# Reshaping a minibinder against CheD

The target was CheD, a probable chemoreceptor glutamine deamidase from Gammaproteobacteria.

Target sequence: MRKPVGAAEVILAPGDVSFATQPTRLRTLLGSCVAITFWHPQRHIGGMCHFMLPARARHAQPLDGRYADEALEVLLRHARANGTRAEDYQVKLFGGGEMFPGQPPTLPMQDVARQNVRAALALAEHHHLKLIAQDLGSTGYRTIMFDLWNGNVWVRHKPMGILRDNA

Starting design, an 80-residue minibinder: MEVKKTIIPLPNDAGEITVRAAKDEDGNTLIMTTLRDAEGNLLFLPEVIKLTPEDDAEIDEEFDAAQATGDSDGPFRLVN

The predicted pose of the binder on its target:
Amino acid sequence: MRKPVGAAEVILAPGDVSFATQPTRLRTLLGSCVAITFWHPQRHIGGMCHFMLPARARHAQPLDGRYADEALEVLLRHARANGTRAEDYQVKLFGGGEMFPGQPPTLPMQDVARQNVRAALALAEHHHLKLIAQDLGSTGYRTIMFDLWNGNVWVRHKPMGILRDNA
Amino acid sequence: MEVKKTIIPLPNDAGEITVRAAKDEDGNTLIMTTLRDAEGNLLFLPEVIKLTPEDDAEIDEEFDAAQATGDSDGPFRLVN
């Protein structure tokens, strides 16, 4: 349960995908973007991505972690490279917070967070992922701390909600 | 100061989202997100997330406290 001595820390920027086979803390900051976490409960390996949009119209090589479908494929390739199957992993989803609250919902940008949430859920269903938890939607940003040695994901959520002006 | 820039086209050529991430000379982490329409017009004031070194230290302290108690009384909560 406690942090192992010498555990690594990896900070994911938007579009990064990281997969580790050693004791590692994976950390990221999410606005409208979404993170997918993979954790193998027996081997204590896994990874995280930080995708920004559901997909692009035309795939190119190499796979690009900015897009949900490609970021997931990178995670799946890592799982296979380590002799595991996707169904061996506990999967969690985080993010997709609306960053422009108070604007009409008809604008395309306000829909990006919701599109990312829908994409993550659709991908999890399509790939038969073992989705065991989620913290998606609402407003504002989240800090994610994912510890591979125990599989715990901690979330610090800062909603941007409607605030009364006290000034 | 180094700026990491990512441009994300919106579906149906509706415009683009630009994300700029940087660590400024004072150690602040800045994430700026802008939305532009197909003509390049800025549609809203930029979203800015700014974390000072003091904010980073506070987040680390909050996280350490949450792990020590296993409790969600602070800003961090465990999602299982």
């Amino acid at each position: 349960m406690r942090k192992p001595v010498g555990a690594a820390e990896v900070i994911l920027a938007p579009g990064d995908v990281s997969f580790a086979t050693q004791p590692t803390r994976l950390r990221t900051l999410l606005g409208s973007c979404v993170a997918i976490t993979f954790w193998h409960p027996q081997r204590h390996i896994g990874g995280m991505c930080h995708f920004m949009l559901p997909a692009r119209a035309r795939h190119a090589q190499p796979l690009d972690g900015r897009y949900a479908d490609e970021a997931l494929e990178v995670l799946l390739r890592h799982a296979r490279a380590n002799g595991t199957r996707a169904e061996d992993y506990q999967v969690k989803l985080f993010g997709g917070g609306e960053m422009f609250p108070g604007q009409p919902p008809t604008l395309p940008m306000q829909d990006v967070a919701r599109q990312n949430v829908r994409a993550a859920l659709a991908l999890a269903e399509h790939h038969h992922l073992k989705l065991i938890a989620q913290d998606l939607g609402s407003t504002g940003y989240r800090t994610i701390m994912f510890d591979l040695w125990n599989g715990n994901v901690w979330v610090r959520h800062k909603p941007m909600g409607i605030l009364r002006d006290n000034a | 100061m180094e700026v990491k820039k990512t441009i994300i086209p919106l579906p149906n050529d509706a415009g683009e989202i630009t994300v700029r991430a940087a660590k400024d000379e004072d150690g602040n982490t800045l994430i700026m997100t802008t939305l532009r329409d197909a003509e390049g017009n800025l549609l809203f004031l930029p979203e800015v997330i700014k974390l000072t070194p003091e904010d980073d230290a506070e987040i680390d302290e909050e996280f350490d406290a949450a792990q020590a108690t296993g409790d969600s009384d602070g800003p961090f909560r465990l999602v299982n």

The binder's four strands faced target Leu29, Met52 and Phe100. Its helix lay across target Arg25, Trp154 and Arg156, and its tail paired backbone to backbone with target Val153 and Val155.

Nothing was assayed: all structures and binding effects here were computed. Each step tried a few swaps in the binder, judged against the current lead.

## Step 1: F63Q/V79F

The predicted effect of F63Q/V79F on binding was a large reduction. Phe63 had rested on target Arg25, Met145 and Trp154, and Val79 on target Phe94 and Val155. Glutamine may have been too polar or phenylalanine too bulky, but no reliable pose emerged to check.

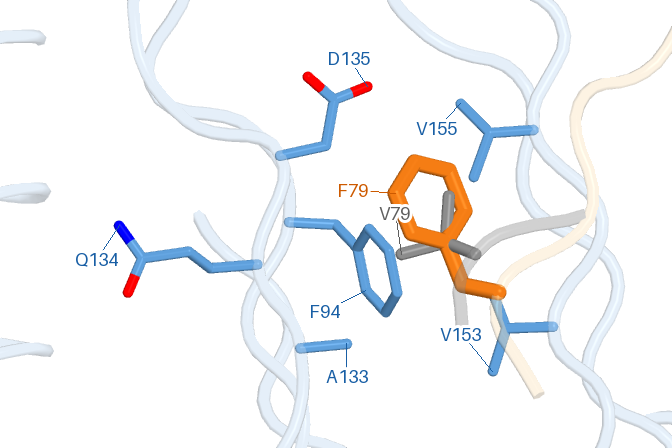
V79F near target Phe94, Val153 and Val155, with the old side chain gray, the new one orange and target residues blue. In every panel, a dashed line is a polar contact in that particular model; a bond that most other predictions lack is treated as absent in the text.

## Step 2: A66M/F76H

Per the model, binding moved downward after A66M/F76H. Ala66 and Phe76 had both touched target Trp154, with Phe76 also reaching Met145. The new pose was uncertain, so crowding from methionine or polarity from histidine remained guesses.

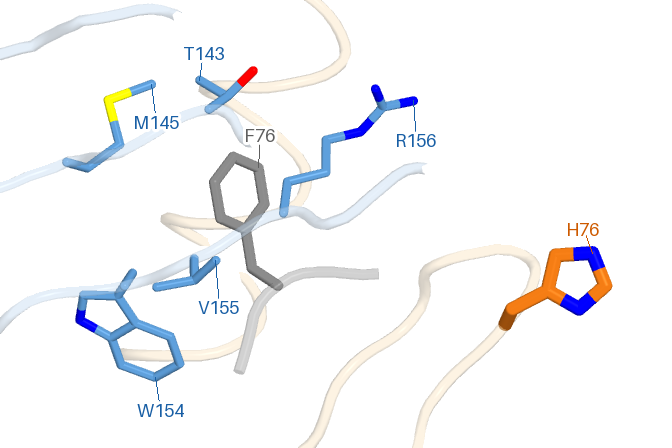
F76H, overlaid on the earlier pose, near target Met145, Trp154 and Arg156.

## Step 3: T33I/F63L

With T33I/F63L, the computed verdict was impairment. Thr33 had no steady contact, which cast suspicion on losing Phe63's ring, although the variant could not be placed confidently.

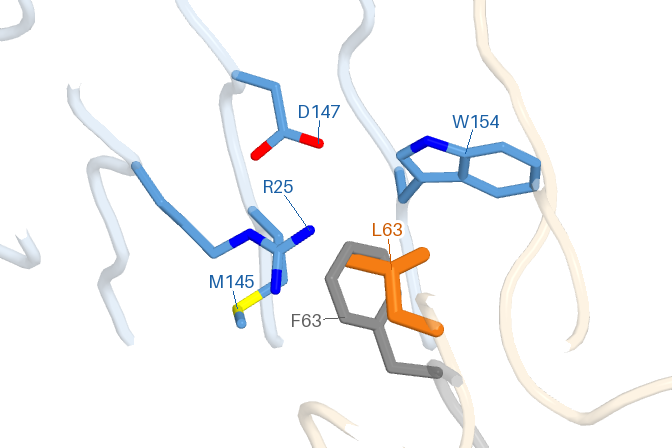
F63L near target Arg25, Met145 and Trp154.

## Step 4: L45F/Q67E

Checked in silico, L45F/Q67E looked like a wash. Phe45 packed against target Phe100 and Gln103, where leucine had only grazed Phe100. Glu67 traded hydrogen bonds to target Arg25 and Asp147 for a salt bridge with the arginine, perhaps offset by repulsion from the aspartate.

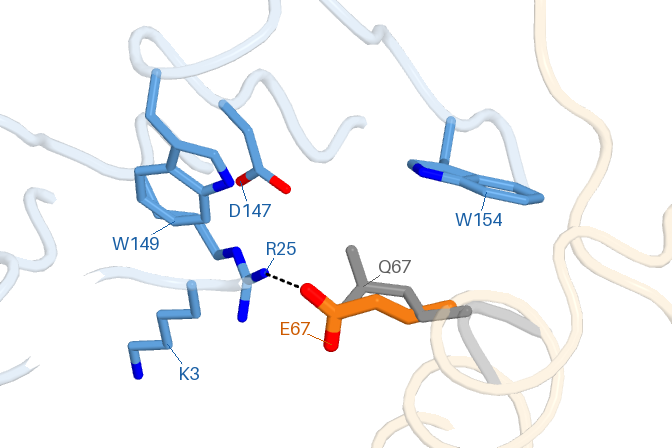
Q67E near target Arg25 and Asp147.

## Step 5: T6M/E62W

The modelled effect of T6M/E62W was a large reduction in binding. Thr6 had touched target Met52 and Arg66, while Glu62 had formed a salt bridge with target Arg156, which tryptophan cannot do. No dependable pose emerged.

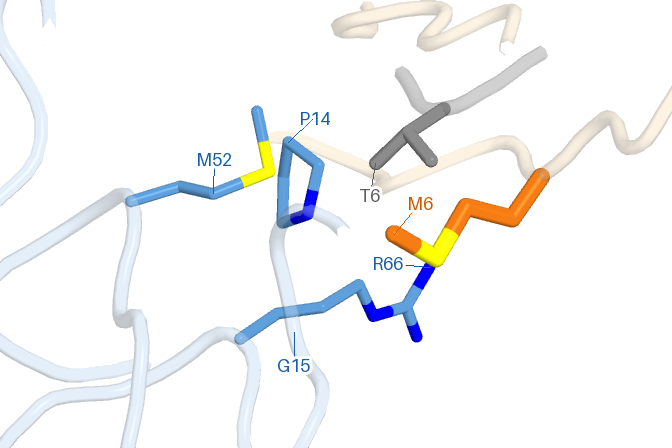
T6M near target Met52 and Arg66.

## Step 6: V79I/N80E

After V79I/N80E, predicted binding moved neither up nor down. Isoleucine, branched like valine, preserved the backbone bonds and the packing on target Phe94 and Val155. Position 80 stayed peripheral, and binder Lys4 lost its salt bridge to target Asp16. The starting design remained the current lead.

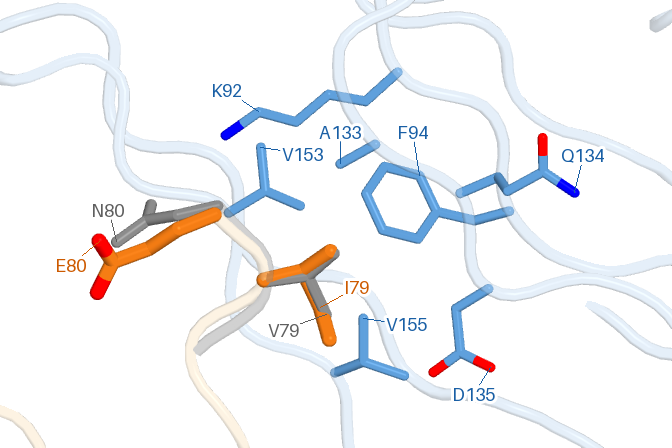
V79I/N80E near target Lys92, Phe94 and Val155.

## Step 7: P9E/D55E/D56E

For P9E/D55E/D56E, the model's verdict was improvement. Glu55 only brushed target Lys158, and Glu9 and Glu56 made no steady contact, so the swaps' own contacts explained little. The pose shifted, bringing binder Ile17 onto target Met52 and Thr33 onto target Pro14. This became the current lead.

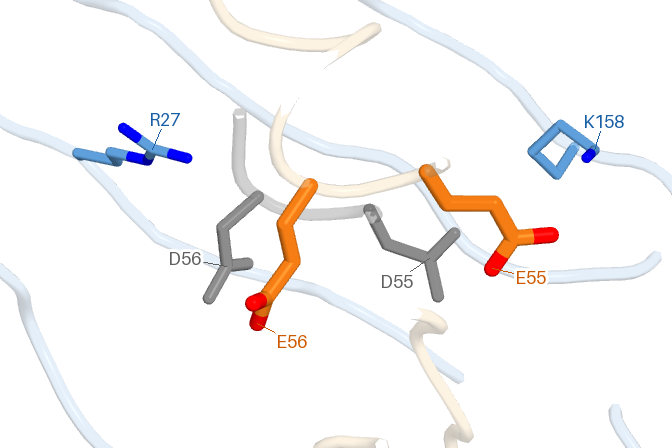
D55E/D56E near target Arg27 and Lys158.

## Step 8: M32L/T52S

In silico, M32L/T52S looked like an upgrade. Leu32, in the third strand, packed on target Phe100, which methionine had not steadily reached; position 52 stayed out of contact. The pose shifted again, and binder Met1 met target Met160 and Leu163 while pairing with the Ile162 backbone. Either new patch may have helped, and both swaps were carried forward.

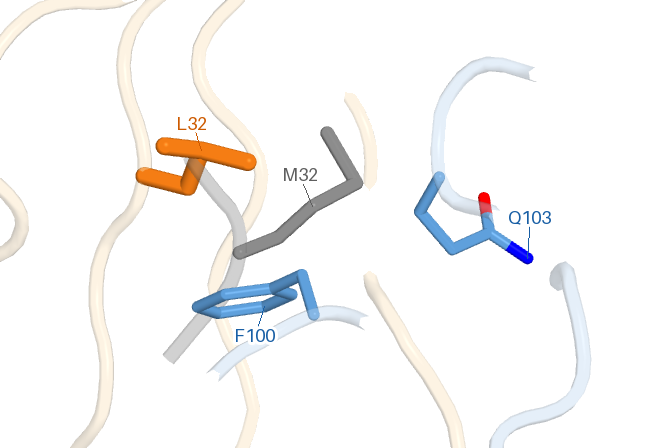
M32L near target Phe100 and Gln103, with the old binder overlaid on the new pose.

## Step 9: E62W/R77F

E62W/R77F brought a large reduction in predicted binding. Trp62 lay against target Trp154 and Phe77 kept its backbone bond, but their predecessors' salt bridges, to target Arg156 and Asp135, were gone. The binder's N-terminal pairing also loosened. Aromatic bulk apparently could not compensate.

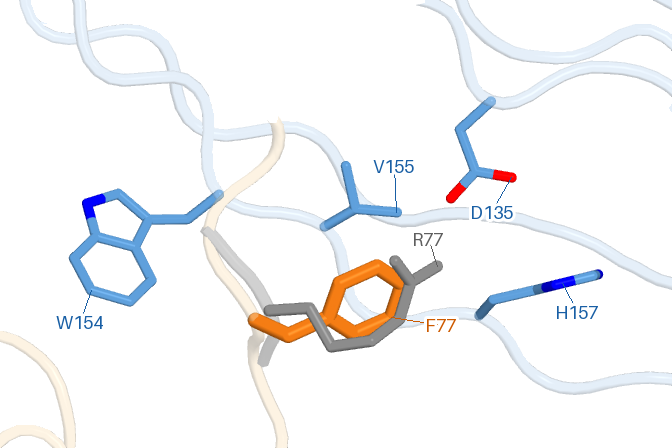
R77F near target Asp135, Trp154 and Val155.

## Step 10: R20T/L51A

Per the model, binding moved sharply downward after R20T/L51A. Arg20 had lain along target Phe100, Gln103 and Pro104, and Leu51 against target Leu29 and Tyr141. The shorter replacements gave up nearly all of this, probably for lack of reach.

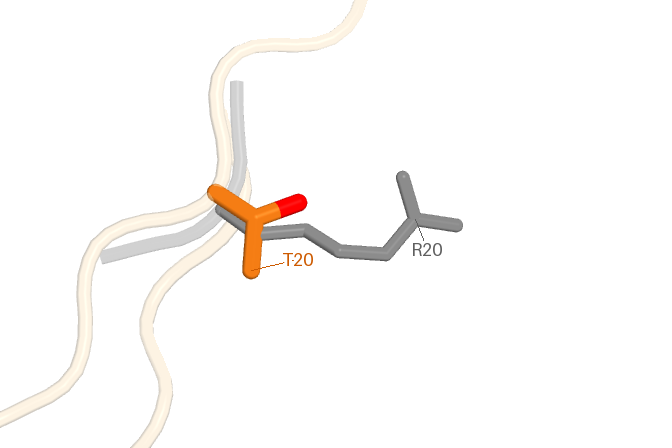
R20T, with the old binder overlaid on the new pose and no target residue close enough to draw.

## Step 11: A66I/L78I/V79L

With A66I/L78I/V79L, the computed verdict was severe impairment. All three positions kept their partners, and Leu79 added target Asp135, so local contacts did not explain the drop. The pose shifted, however, and binder Met1 lost its hold on target Met160, Ile162 and Leu163.

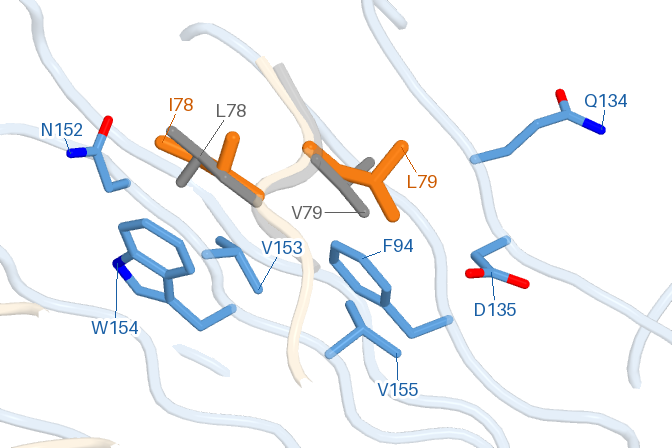
V79L/L78I near target Phe94, Trp154 and Val155.

## Step 12: L51I/Q67M/V79T

L51I/Q67M/V79T looked like a major downgrade in silico. Ile51 lost target Leu29, while Met67 gained packing on target Trp154. Thr79 added hydrogen bonds but lost packing on target Val155, perhaps a poor trade at a hydrophobic site. Binder Met1 again came away as the pose moved.

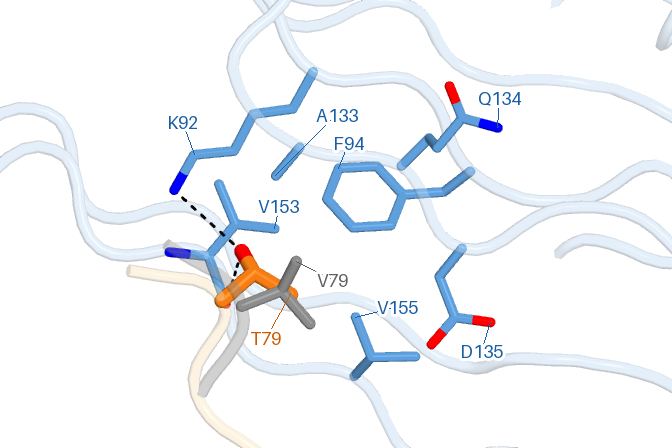
V79T near target Lys92, Phe94 and Val155.

## Step 13: M1E/D60A

The predicted effect of M1E/D60A was weaker binding. Glu1 lost methionine's backbone pairing and its packing on target Met160 and Leu163, greasy partners ill suited to a charge. Ala60 gave up the salt bridge to target Arg27, and the pose shifted. Either swap could have been responsible.

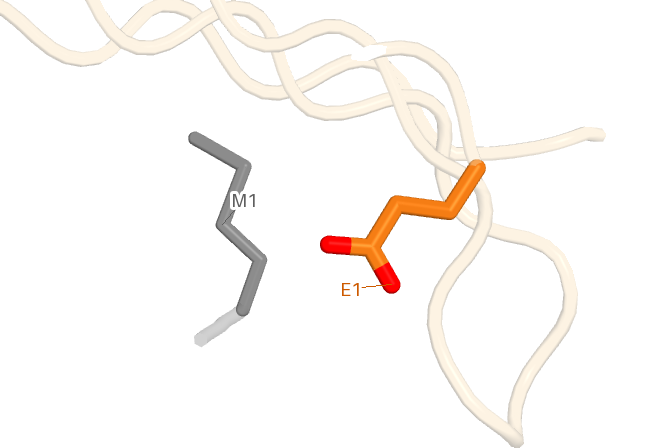
M1E, with the old binder overlaid on the new pose and no target residue close enough to draw.

## Step 14: E9P/P46K

After E9P/P46K, modelled binding moved upward. The restored Pro9 made no steady contact, and Lys46 only grazed target Met52, where proline had packed. The benefit may have been indirect: binder Leu42 gained target Leu53 and Val112, and binder Val3 gained target Gln103. This became the current lead.

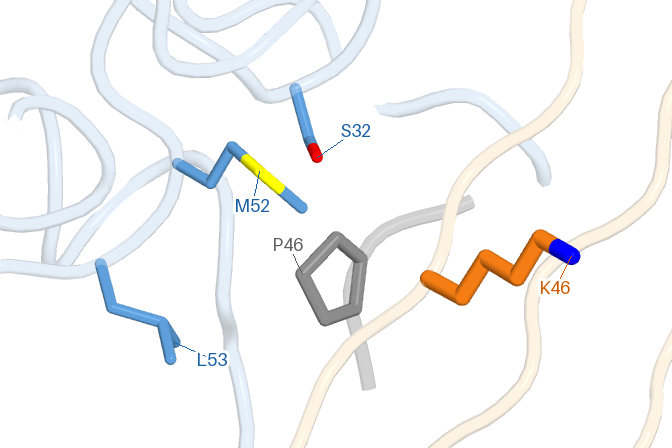
P46K near target Ser32, Met52 and Leu53.

## Step 15: R36Y/F63V

For R36Y/F63V, the model's verdict was severe impairment. Tyr36 still touched target Gln110 but lacked arginine's hydrogen bond to its backbone. Val63 kept phenylalanine's partners, presumably covering them less fully, and the binder's N-terminal pairing with target Arg164 was lost.

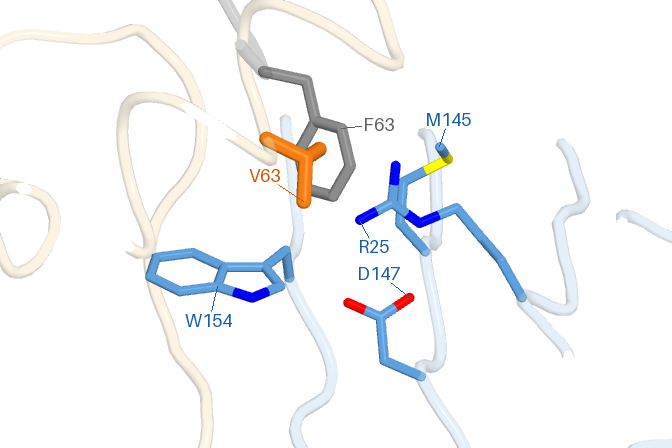
F63V near target Arg25, Met145 and Trp154.

## Step 16: G40Y/E62Y/F76Y

Checked in silico, G40Y/E62Y/F76Y looked like a steep downgrade. Tyr40 gained contacts with target Thr106 and Gln110, but Tyr62 lost the salt bridge to target Arg156. Tyr76 kept only that arginine from phenylalanine's broad patch, suggesting that its hydroxyl fitted poorly there.

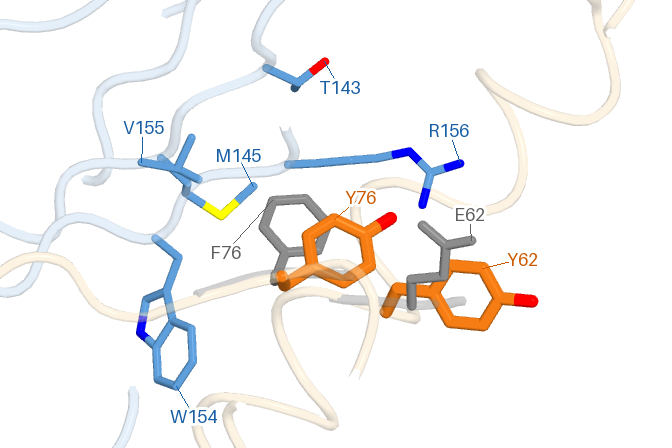
F76Y/E62Y near target Met145, Trp154 and Arg156.

## Step 17: V3I/I49F

The computed effect of V3I/I49F was a reduction in binding. Ile3 kept target Phe100 but lost valine's packing on Gln103 and Leu163 and its backbone bonds to Arg164 and Asn166. Phe49 retained isoleucine's partners, so the disturbed first strand seemed the likelier cause.

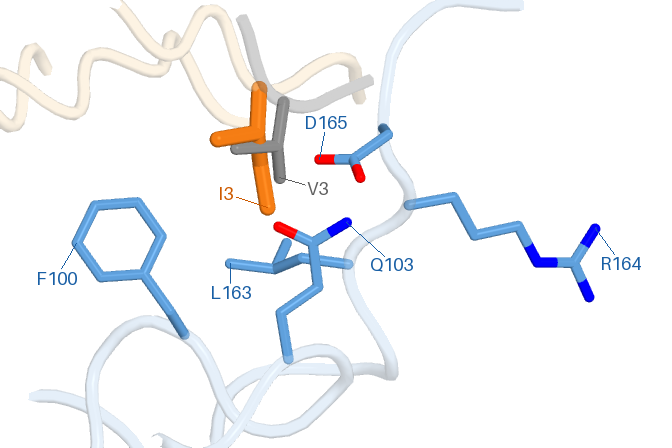
V3I near target Phe100, Leu163 and Arg164.

## Step 18: L30M/L45D

Per the model, binding fell steeply after L30M/L45D. Leu30 had packed on target Met99 and Met160, and Leu45 on target Met52, Leu53 and Val112. In the shifted pose, neither replacement made steady contact. Unlike the phenylalanine tolerated earlier, aspartate probably clashed chemically with this hydrophobic surface.

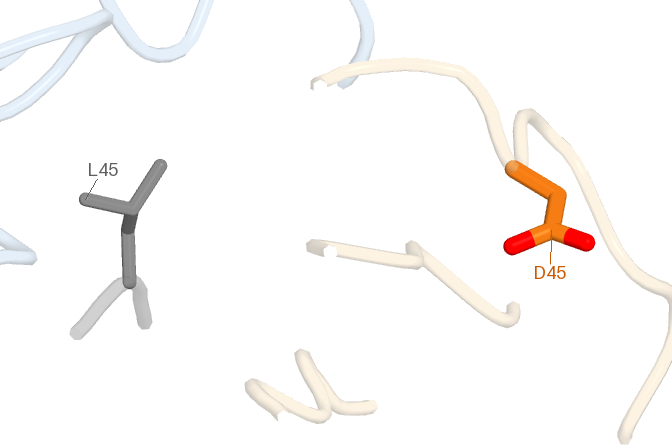
L45D, with the old binder overlaid on the new pose and no target residue close enough to draw.

## The final design

The best design came from step 14 and differed from the start by M32L/P46K/T52S/D55E/D56E. It was predicted to bind far better than the starting design, with a confidently modelled interface.

Final sequence: MEVKKTIIPLPNDAGEITVRAAKDEDGNTLILTTLRDAEGNLLFLKEVIKLSPEEEAEIDEEFDAAQATGDSDGPFRLVN

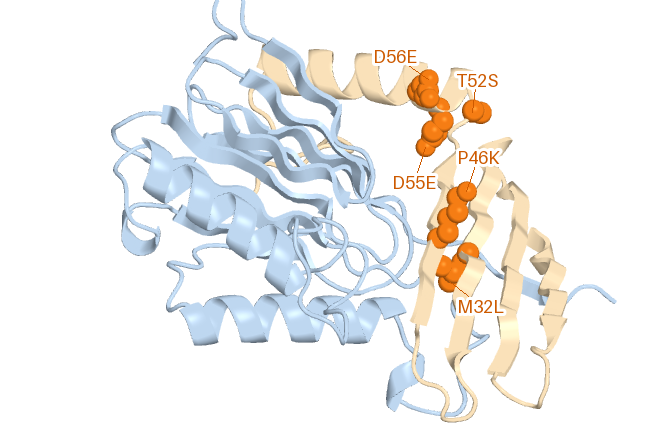
The final complex, with the target pale blue, the binder pale orange and side chains that differ from the start as orange spheres.

## What CheD wants from a binder

Because swaps came in groups, these preferences are inferences. The predictions favor phenylalanine at binder positions 63 and 76, over target Met145 and Trp154, and valine or isoleucine at 79, against target Phe94 and Val155.

Along the binder's strands and loops, they favor hydrophobic side chains: Leu30 and Leu32 on target Met99 and Phe100 respectively, Leu42 and Leu45 on target Leu53 and Val112, and Ile49 and Leu51 on target Leu29 and Tyr141. Binder Met1 and Val3 should stay paired with the target's C-terminal stretch, a contact that frayed in many weaker designs.

On the helix, they favor acids facing the target's basic residues: Glu55 toward Arg156 and Lys158, Asp60 toward Arg27, and Glu62 toward Arg156.

They disfavor aromatics in place of salt bridges, polar or charged groups on hydrophobic patches, and shorter side chains at binder positions 20, 51 and 63.